# Nanobody variants against an Immunity protein 35 domain-containing protein

Target, an Immunity protein 35 domain-containing protein from Bifidobacterium: MDIHEAIKLAEQVYPNMGVFGAAQNDVAWIFGLDFKTAENHPSEVGLPQIAVDKQDGSIHQLTPGTDAFWHYMTPDTEEVPLSSL

Starting nanobody binder, numbered sequentially: QVQLVESGGGLVQAGGSLRLSCAASRRSHRPFTMAWFRQAPGKEREFVAKIRWSSGSTTYGDSVKGRFTISRDNAEYLVYLQMDSLKPEDTAVYYCAAGLNLTARTSPEGWDYWGQGTQVTVSS

Predicted starting complex, target first:
């Protein structure tokens, strides 16, 4: 699936958020999410980072130390500039 | 895991300059964002500056804006903090930090790896 399809899937799961960072590797699209408005969001709350599996579109939270993180956050992961979207 | 090693700390007179360096390991996940934090005695760890590896985009804490400059060398995996117009209030242990989240915040909880710190002392 392409990045735009993956973004739509992410936004369906997190409807009050938008993509503020993107990356990819051979197995996944990776997104950093943040609230669409800056008002009253706590600065110390962890923000979601997710993988969208390129084969099946499944969504996985990427918390460091979890199996999902090690599976999807591969060493060859490269950032995708948001300006190219 | 990412290993971070700071250098360049020392004693400097007020109004002087100092340059800190942070070397990041290439053996694990490449961080998306690097930062400097500082902690003075009796205070909480304070955000100083962050830089995005891919774009070089920077953000500064209000107390250092205009005086400090963060930069990076992508090829060498090095991050620098150029500190100019130093004040006694800048005295602290300075920490390098690395973030594996694409959405980096300025609180310490948002950073995944930390160096051991380097002391900066600014005399009046």
């Amino acid at each position: 699936m392409d990045i735009h399809e993956a973004i739509k899937l992410a936004e369906q799961v997190y409807p009050n958020m938008g993509v503020f960072g993107a990356a990819q590797n051979d197995v996944a699209w990776i997104f950093g999410l943040d609230f669409k408005t800056a008002e009253n969001h706590p600065s110390e709350v962890g923000l979601p980072q997710i993988a969208v599996d390129k084969q099946d579109g499944s969504i996985h939270q990427l918390t460091p130390g979890t199996d999902a993180f090690w599976h999807y956050m591969t060493p060859d992961t490269e950032e995708v500039p948001l300006s190219s979207l | 895991q990412v290993q971070l090693v700071e250098s360049g700390g020392g004693l400097v007179q007020a109004g002087g300059s100092l340059r800190l360096s942070c070397a990041a390991s290439r053996r694990s996940h490449r961080p998306f964002t690097m930062a400097w934090f500082r902690q003075a005695p009796g205070k909480e760890r304070e955000f100083v500056a962050k830089i995005r590896w891919s774009s070089g985009s920077t953000t500064y804490g209000d107390s250092v804006k205009g005086r400090f400059t963060i930069s990076r060398d992508n090829a060498e995996y090095l991050v620098y903090l150029q500190m100019d117009s130093l004040k006694p209030e800048d005295t602290a242990v300075y920490y390098c930090a690395a973030g594996l989240n694409l959405t980096a915040r300025t609180s310490p909880e948002g950073w995944d790896y930390w160096g051991q710190g380097t002391q900066v002392t600014v005399s009046s």

All structures and binding effects described here, however plausible, are computed rather than measured.

## R30K and W53R

Binder Arg30 in CDR1 grazes target Thr77, while binder Trp53 in CDR2 has no persistent contact. According to the structural model, R30K with W53R leaves binding essentially unaffected, so the starting sequence remains the working design. Lys30 forms a salt bridge with target Glu78, and Arg53 finds no partner. Binder Asn101 loses a hydrogen bond, possibly offsetting the gain.

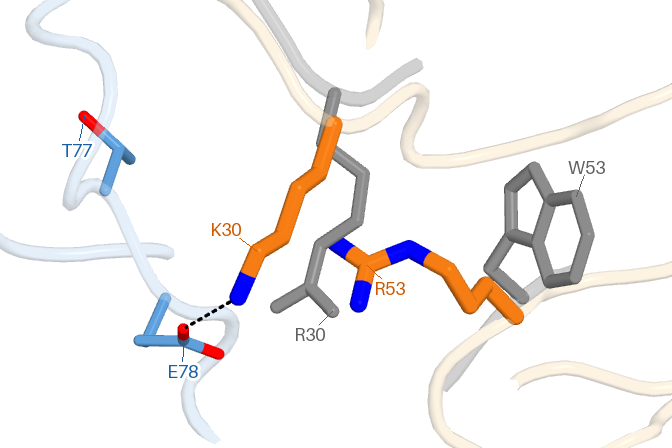
R30K and W53R with target Thr77 and Glu78; old side chains are gray, new ones orange and target residues blue. Throughout, dashed lines are the polar contacts of just the one model drawn; the text counts only contacts that most of the models share.

## R52Y and L100F

Binder Arg52 in CDR2 forms a salt bridge with target Glu79; Leu100 in CDR3 rests against target Phe69 and hydrogen-bonds through its backbone to Gln49. Engineered into the working design, these replacements greatly loosen predicted binding and are dropped. The variant cannot be placed reliably, perhaps because neutral tyrosine cannot maintain the salt bridge.

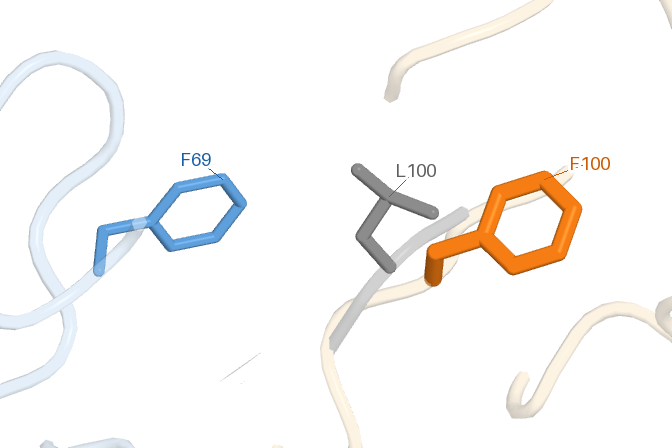
L100F with target Phe69.

## F32T and L102S

Binder Phe32 in CDR1 contacts target Ala23, Met73 and Thr77, while Leu102 in CDR3 covers target strand residues Gly21 to Ala23, Ile30 and Phe31. Relative to the working design, the pair makes the modelled interaction much weaker and is discarded. No dependable pose emerges; small polar side chains probably leave this nonpolar surface poorly covered.

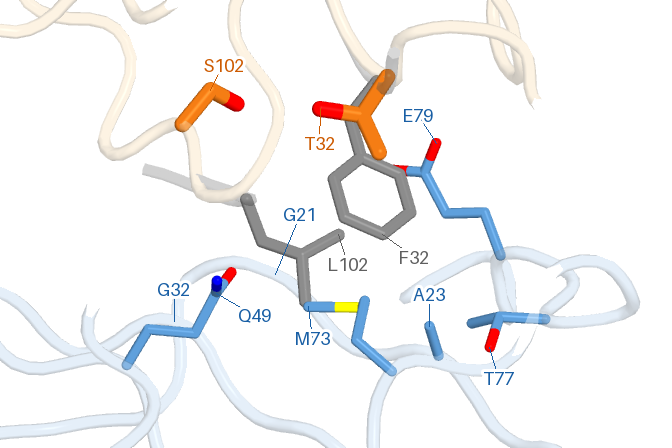
L102S and F32T, overlaid on the earlier pose, with target Gly21, Ala23, Met73 and Thr77.

## H29G and R30N

Binder His29 in CDR1 lies against target Phe69, Trp70 and Met73, hydrogen-bonding to the Met73 backbone; binder Arg30 skims target Thr77. The variant shows reduced predicted binding and is not kept. Gly29 only brushes target Pro75, and Asn30 has no lasting contact. Removing the side chain at 29 likely costs packing against the target's aromatic helix residues.

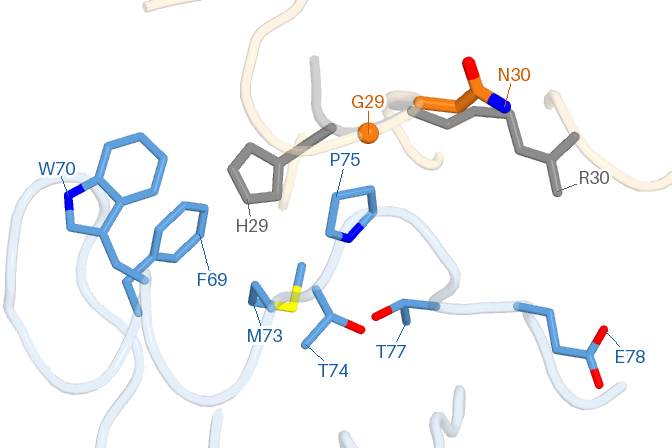
H29G and R30N with target Phe69, Trp70, Met73 and Pro75.

## R52I and S54N

Both CDR2 residues engage target Glu79, Arg52 by a salt bridge and Ser54 by a hydrogen bond. The change seems to hurt predicted binding severely and is rejected. The pose is uncertain, but a second large loss involving Arg52 suggests that its charge matters, although neither variant isolates it.

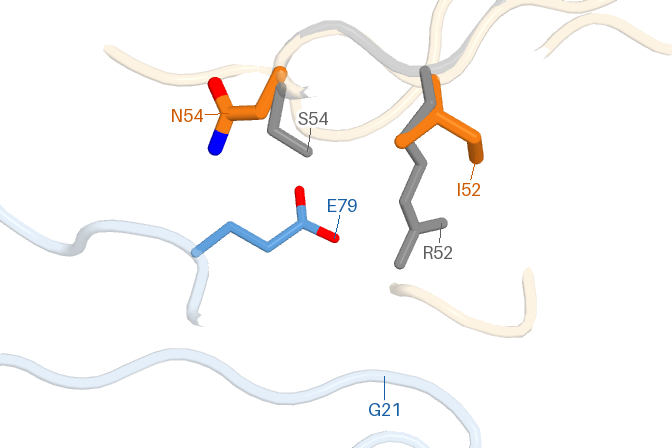
S54N and R52I, overlaid on the earlier pose, with target Gly21 and Glu79.

## N101A, T103V and R105K

In CDR3, Asn101 hydrogen-bonds to the target backbone at Leu47, Thr103 at Gly32 and Leu33, and Arg105 at Pro42; Arg105 also pairs with target Asp34. Under this variant, interaction is expected to be disfavoured, and the working design stands. Val103 meets target Phe20 and Gly32, and Lys105 retains the salt bridge, but those hydrogen bonds disappear. The new packing may be too little to compensate.

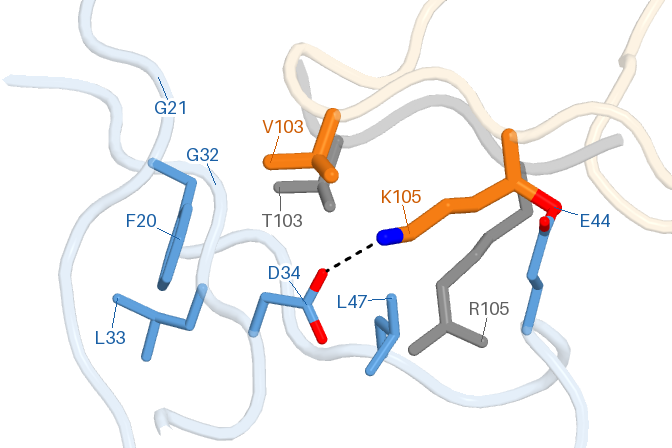
T103V and R105K with target Phe20, Gly32, Asp34 and Glu44.

## N101Y and L102V

Binder Asn101 touches target Leu47 and Gln49, and binder Leu102 spans the target strands. According to the structural model, these replacements decrease binding, and neither is retained. Tyr101 contacts target Gln49 and Pro64, while Val102 no longer reaches target Ala23, Ile30 or Glu79. Binder Thr103 also loses contacts. Valine may be too short for this site.

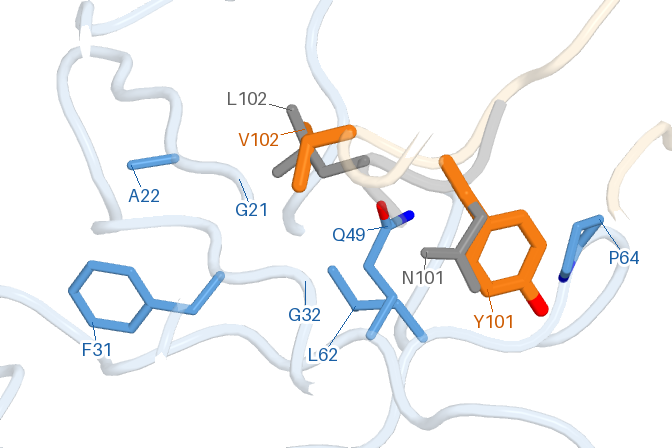
L102V and N101Y with target Gly21, Ala22, Phe31, Gln49 and Pro64.

## H29P, L100F and T103L

Binder His29 and Leu100 share target Phe69, while binder Thr103 hydrogen-bonds to a target strand. Engineered into the working design, the three replacements tighten predicted binding and are carried forward. Pro29 sits against target Trp70 and Met73, Phe100 against target Phe69 and Met73, and Leu103 against target Phe20 and Gly32. Binder Asp112 and Tyr113 now reach target Pro64. Nonpolar packing plausibly outweighs the lost hydrogen bonds, though no single replacement can be credited. The result also points toward R52Y as the earlier liability alongside L100F.

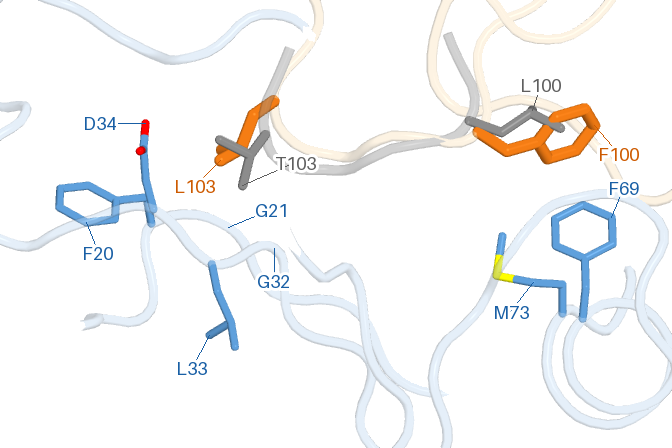
T103L and L100F with target Phe20, Gly32, Phe69 and Met73.

## N101R and G110D

In CDR3, Asn101 now only grazes target Gln49, and Gly110 has no stable contact. Relative to the working design, the pair makes the predicted interaction neither appreciably stronger nor weaker and is left out. Arg101 skims target Leu47, Gln49 and Pro64, and Asp110 stays unengaged, so neither charge appears to find a partner.

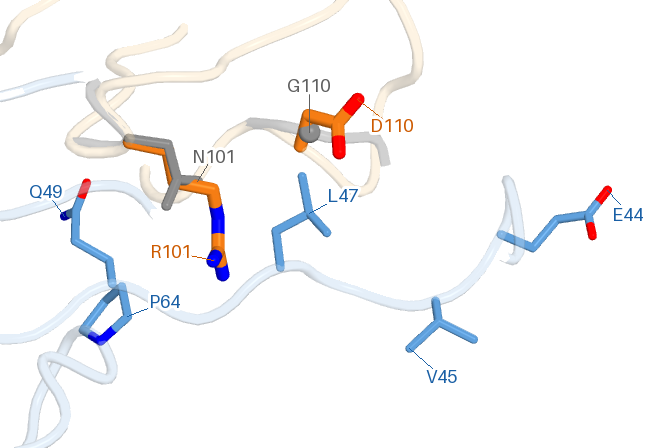
N101R and G110D with target Leu47, Gln49 and Pro64.

## S28G and W53R

Neither Ser28 in CDR1 nor Trp53 in CDR2 touches the target consistently. The variant shows improved predicted binding and becomes the working design. Gly28 brushes target Pro75, Arg53 hydrogen-bonds to the target Thr77 backbone, and binder Pro29 gains target Phe69. Since W53R brought no net gain alongside R30K, the benefit may depend on glycine's flexibility or on the intervening replacements.

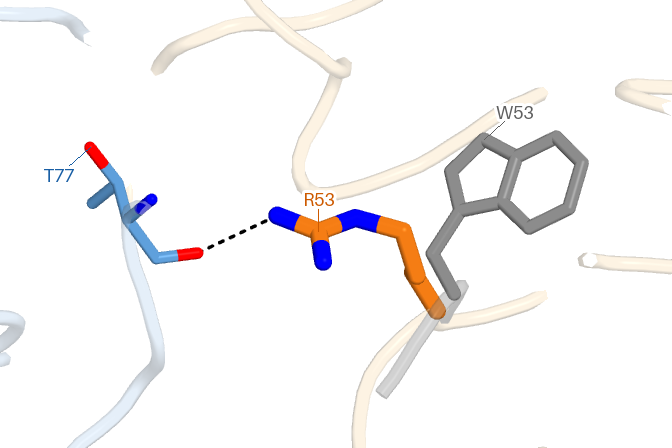
W53R with target Thr77.

## R30K and D112S

Binder Arg30 lightly touches target Pro75, and Asp112 in CDR3 rests on target Pro64. The change seems to help predicted binding, and both replacements are kept. Lys30 grazes target Pro75 and Glu78, while Ser112 stays on target Pro64. These similar contacts do not explain the gain.

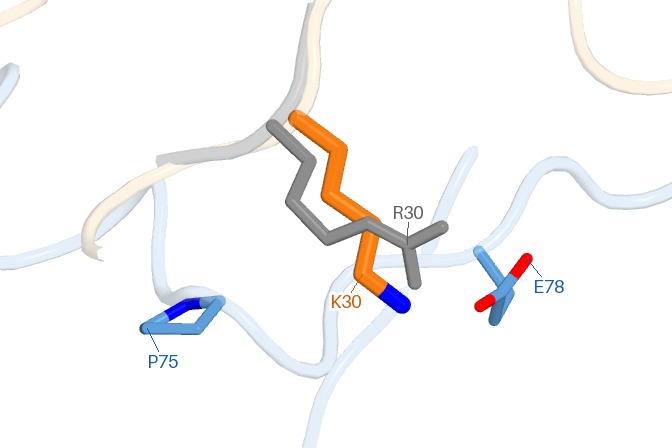
R30K with target Pro75 and Glu78.

## S54R, L102Y and A104K

Binder Ser54 hydrogen-bonds to target Glu79; in CDR3, Leu102 lies on the target strands and Ala104 skims target Pro42. Under this variant, interaction is expected to be strongly disfavoured, so it is set aside. No reliable complex is obtained. Tyrosine may be too bulky at 102, although either added charge could contribute.

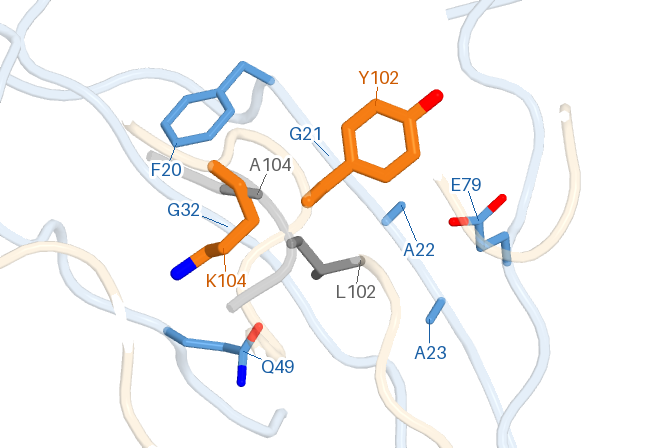
L102Y and A104K with target Gly21, Ala22, Gly32, Gln49 and Glu79.

## P29T and L103I

Binder Pro29 contacts target Phe69, Trp70 and Met73; binder Leu103 contacts target Phe20, Gly32 and Pro42. According to the structural model, the pair sharply decreases binding and is not adopted. Thr29 hydrogen-bonds to the target Met73 backbone but leaves both aromatic rings, Ile103 loses target Pro42, and binder Tyr113 loses target Pro64. The hydrogen bond apparently cannot replace this packing.

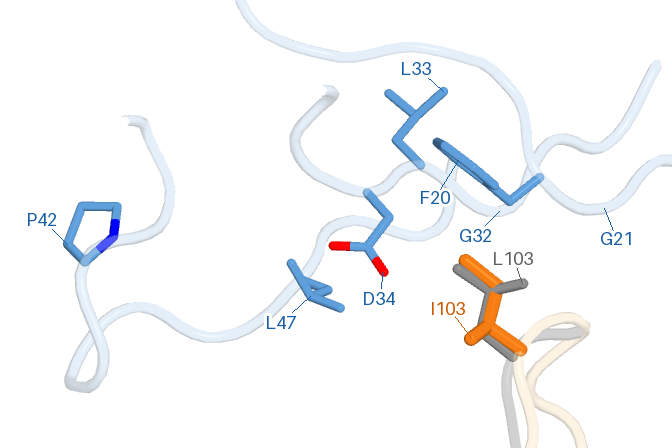
L103I with target Phe20, Gly32 and Pro42.

## M34I and W111Y

Met34 in CDR1 and Trp111 in CDR3 make no sustained target contact. Engineered into the working design, the replacements tighten computed binding and are retained. Neither new residue engages the target, but binder framework residue Val2 now meets target Trp70. The effect may be indirect, through loop positioning.

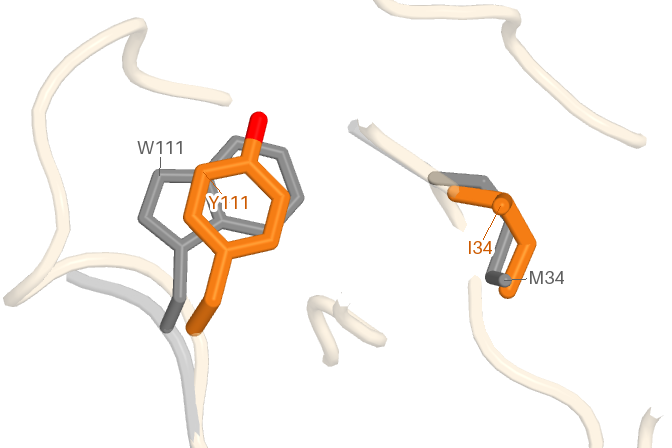
M34I and W111Y, with no target residue near enough to draw.

## N101T, L102Q and Y113F

Binder Asn101 grazes target Gln49, and binder Leu102 covers the strands. Tyr113 in CDR3 contacts target Pro64 and Trp70 and hydrogen-bonds to the Gly65 backbone. Relative to the working design, these replacements make the modelled interaction far weaker and are dropped. Thr101 remains peripheral, Gln102 keeps only target Gly21 and Ala22, and Phe113 gains target Phe69 but lacks the hydrogen-bonding hydroxyl. That loss and the polarity at 102 are both plausible causes.

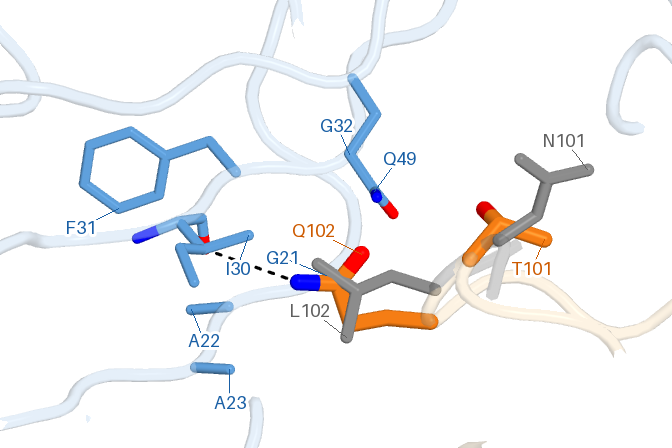
L102Q and N101T with target Gly21, Ala22, Ile30, Phe31 and Gln49.

## G28L and S112E

Binder Gly28 brushes target Pro75, and binder Ser112 sits on target Pro64. The variant shows greatly reduced predicted binding and is rejected. Leu28 finds no partner, while Glu112 still touches target Pro64. Despite gains that include a salt bridge from binder Lys30 to target Glu78, binder Pro29 loses target Phe69, and binder Phe32 loses target Ala23 and Thr77. Replacing glycine may displace CDR1, and a charge may suit position 112 poorly.

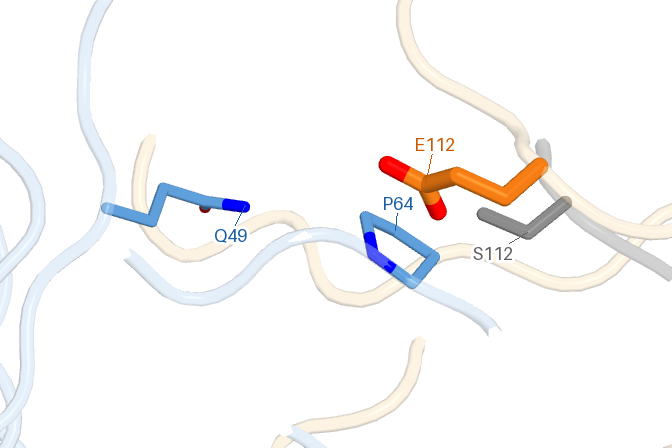
S112E with target Gln49 and Pro64.

## Final design: S28G, H29P, R30K, M34I, W53R, L100F, T103L, W111Y and D112S

The best design overall has a confidently modelled interface and far better predicted binding than the start: QVQLVESGGGLVQAGGSLRLSCAASRRGPKPFTIAWFRQAPGKEREFVAKIRRSSGSTTYGDSVKGRFTISRDNAEYLVYLQMDSLKPEDTAVYYCAAGFNLLARTSPEGYSYWGQGTQVTVSS

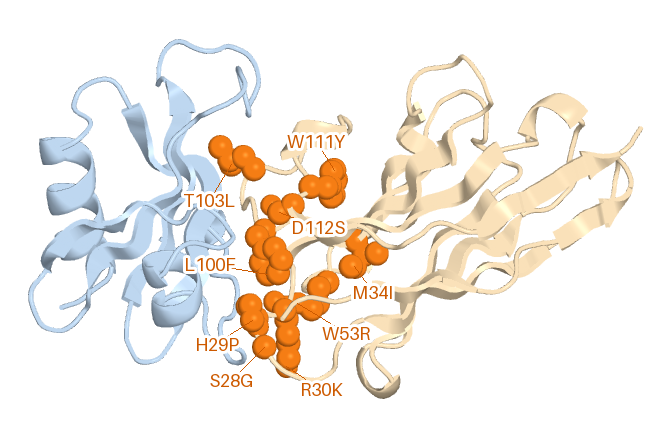
The final complex, with the target pale blue, the binder pale orange and side chains differing from the start as orange spheres.

The predictions favour nonpolar packing on two target surfaces, although every variant combines replacements, so individual preferences are inferred. On the strands, they favour leucine at binder positions 102 and 103, with binder Phe32 reaching target Ala23 and Met73. Around target Phe69 and Trp70, they favour the rings of binder Pro29, Phe100 and Tyr113, supported by a flexible Gly28 and a small, neutral Ser112.

The favoured polar anchors are binder Arg52 and Ser54 at target Glu79, backbone hydrogen bonds from binder positions 100 and 102 to target Gln49, and the binder Tyr113 hydroxyl at target Gly65. The predictions argue against shrinking, enlarging or adding polarity to binder Leu102, removing the charge at 52, or trading CDR1 packing for peripheral polar contacts.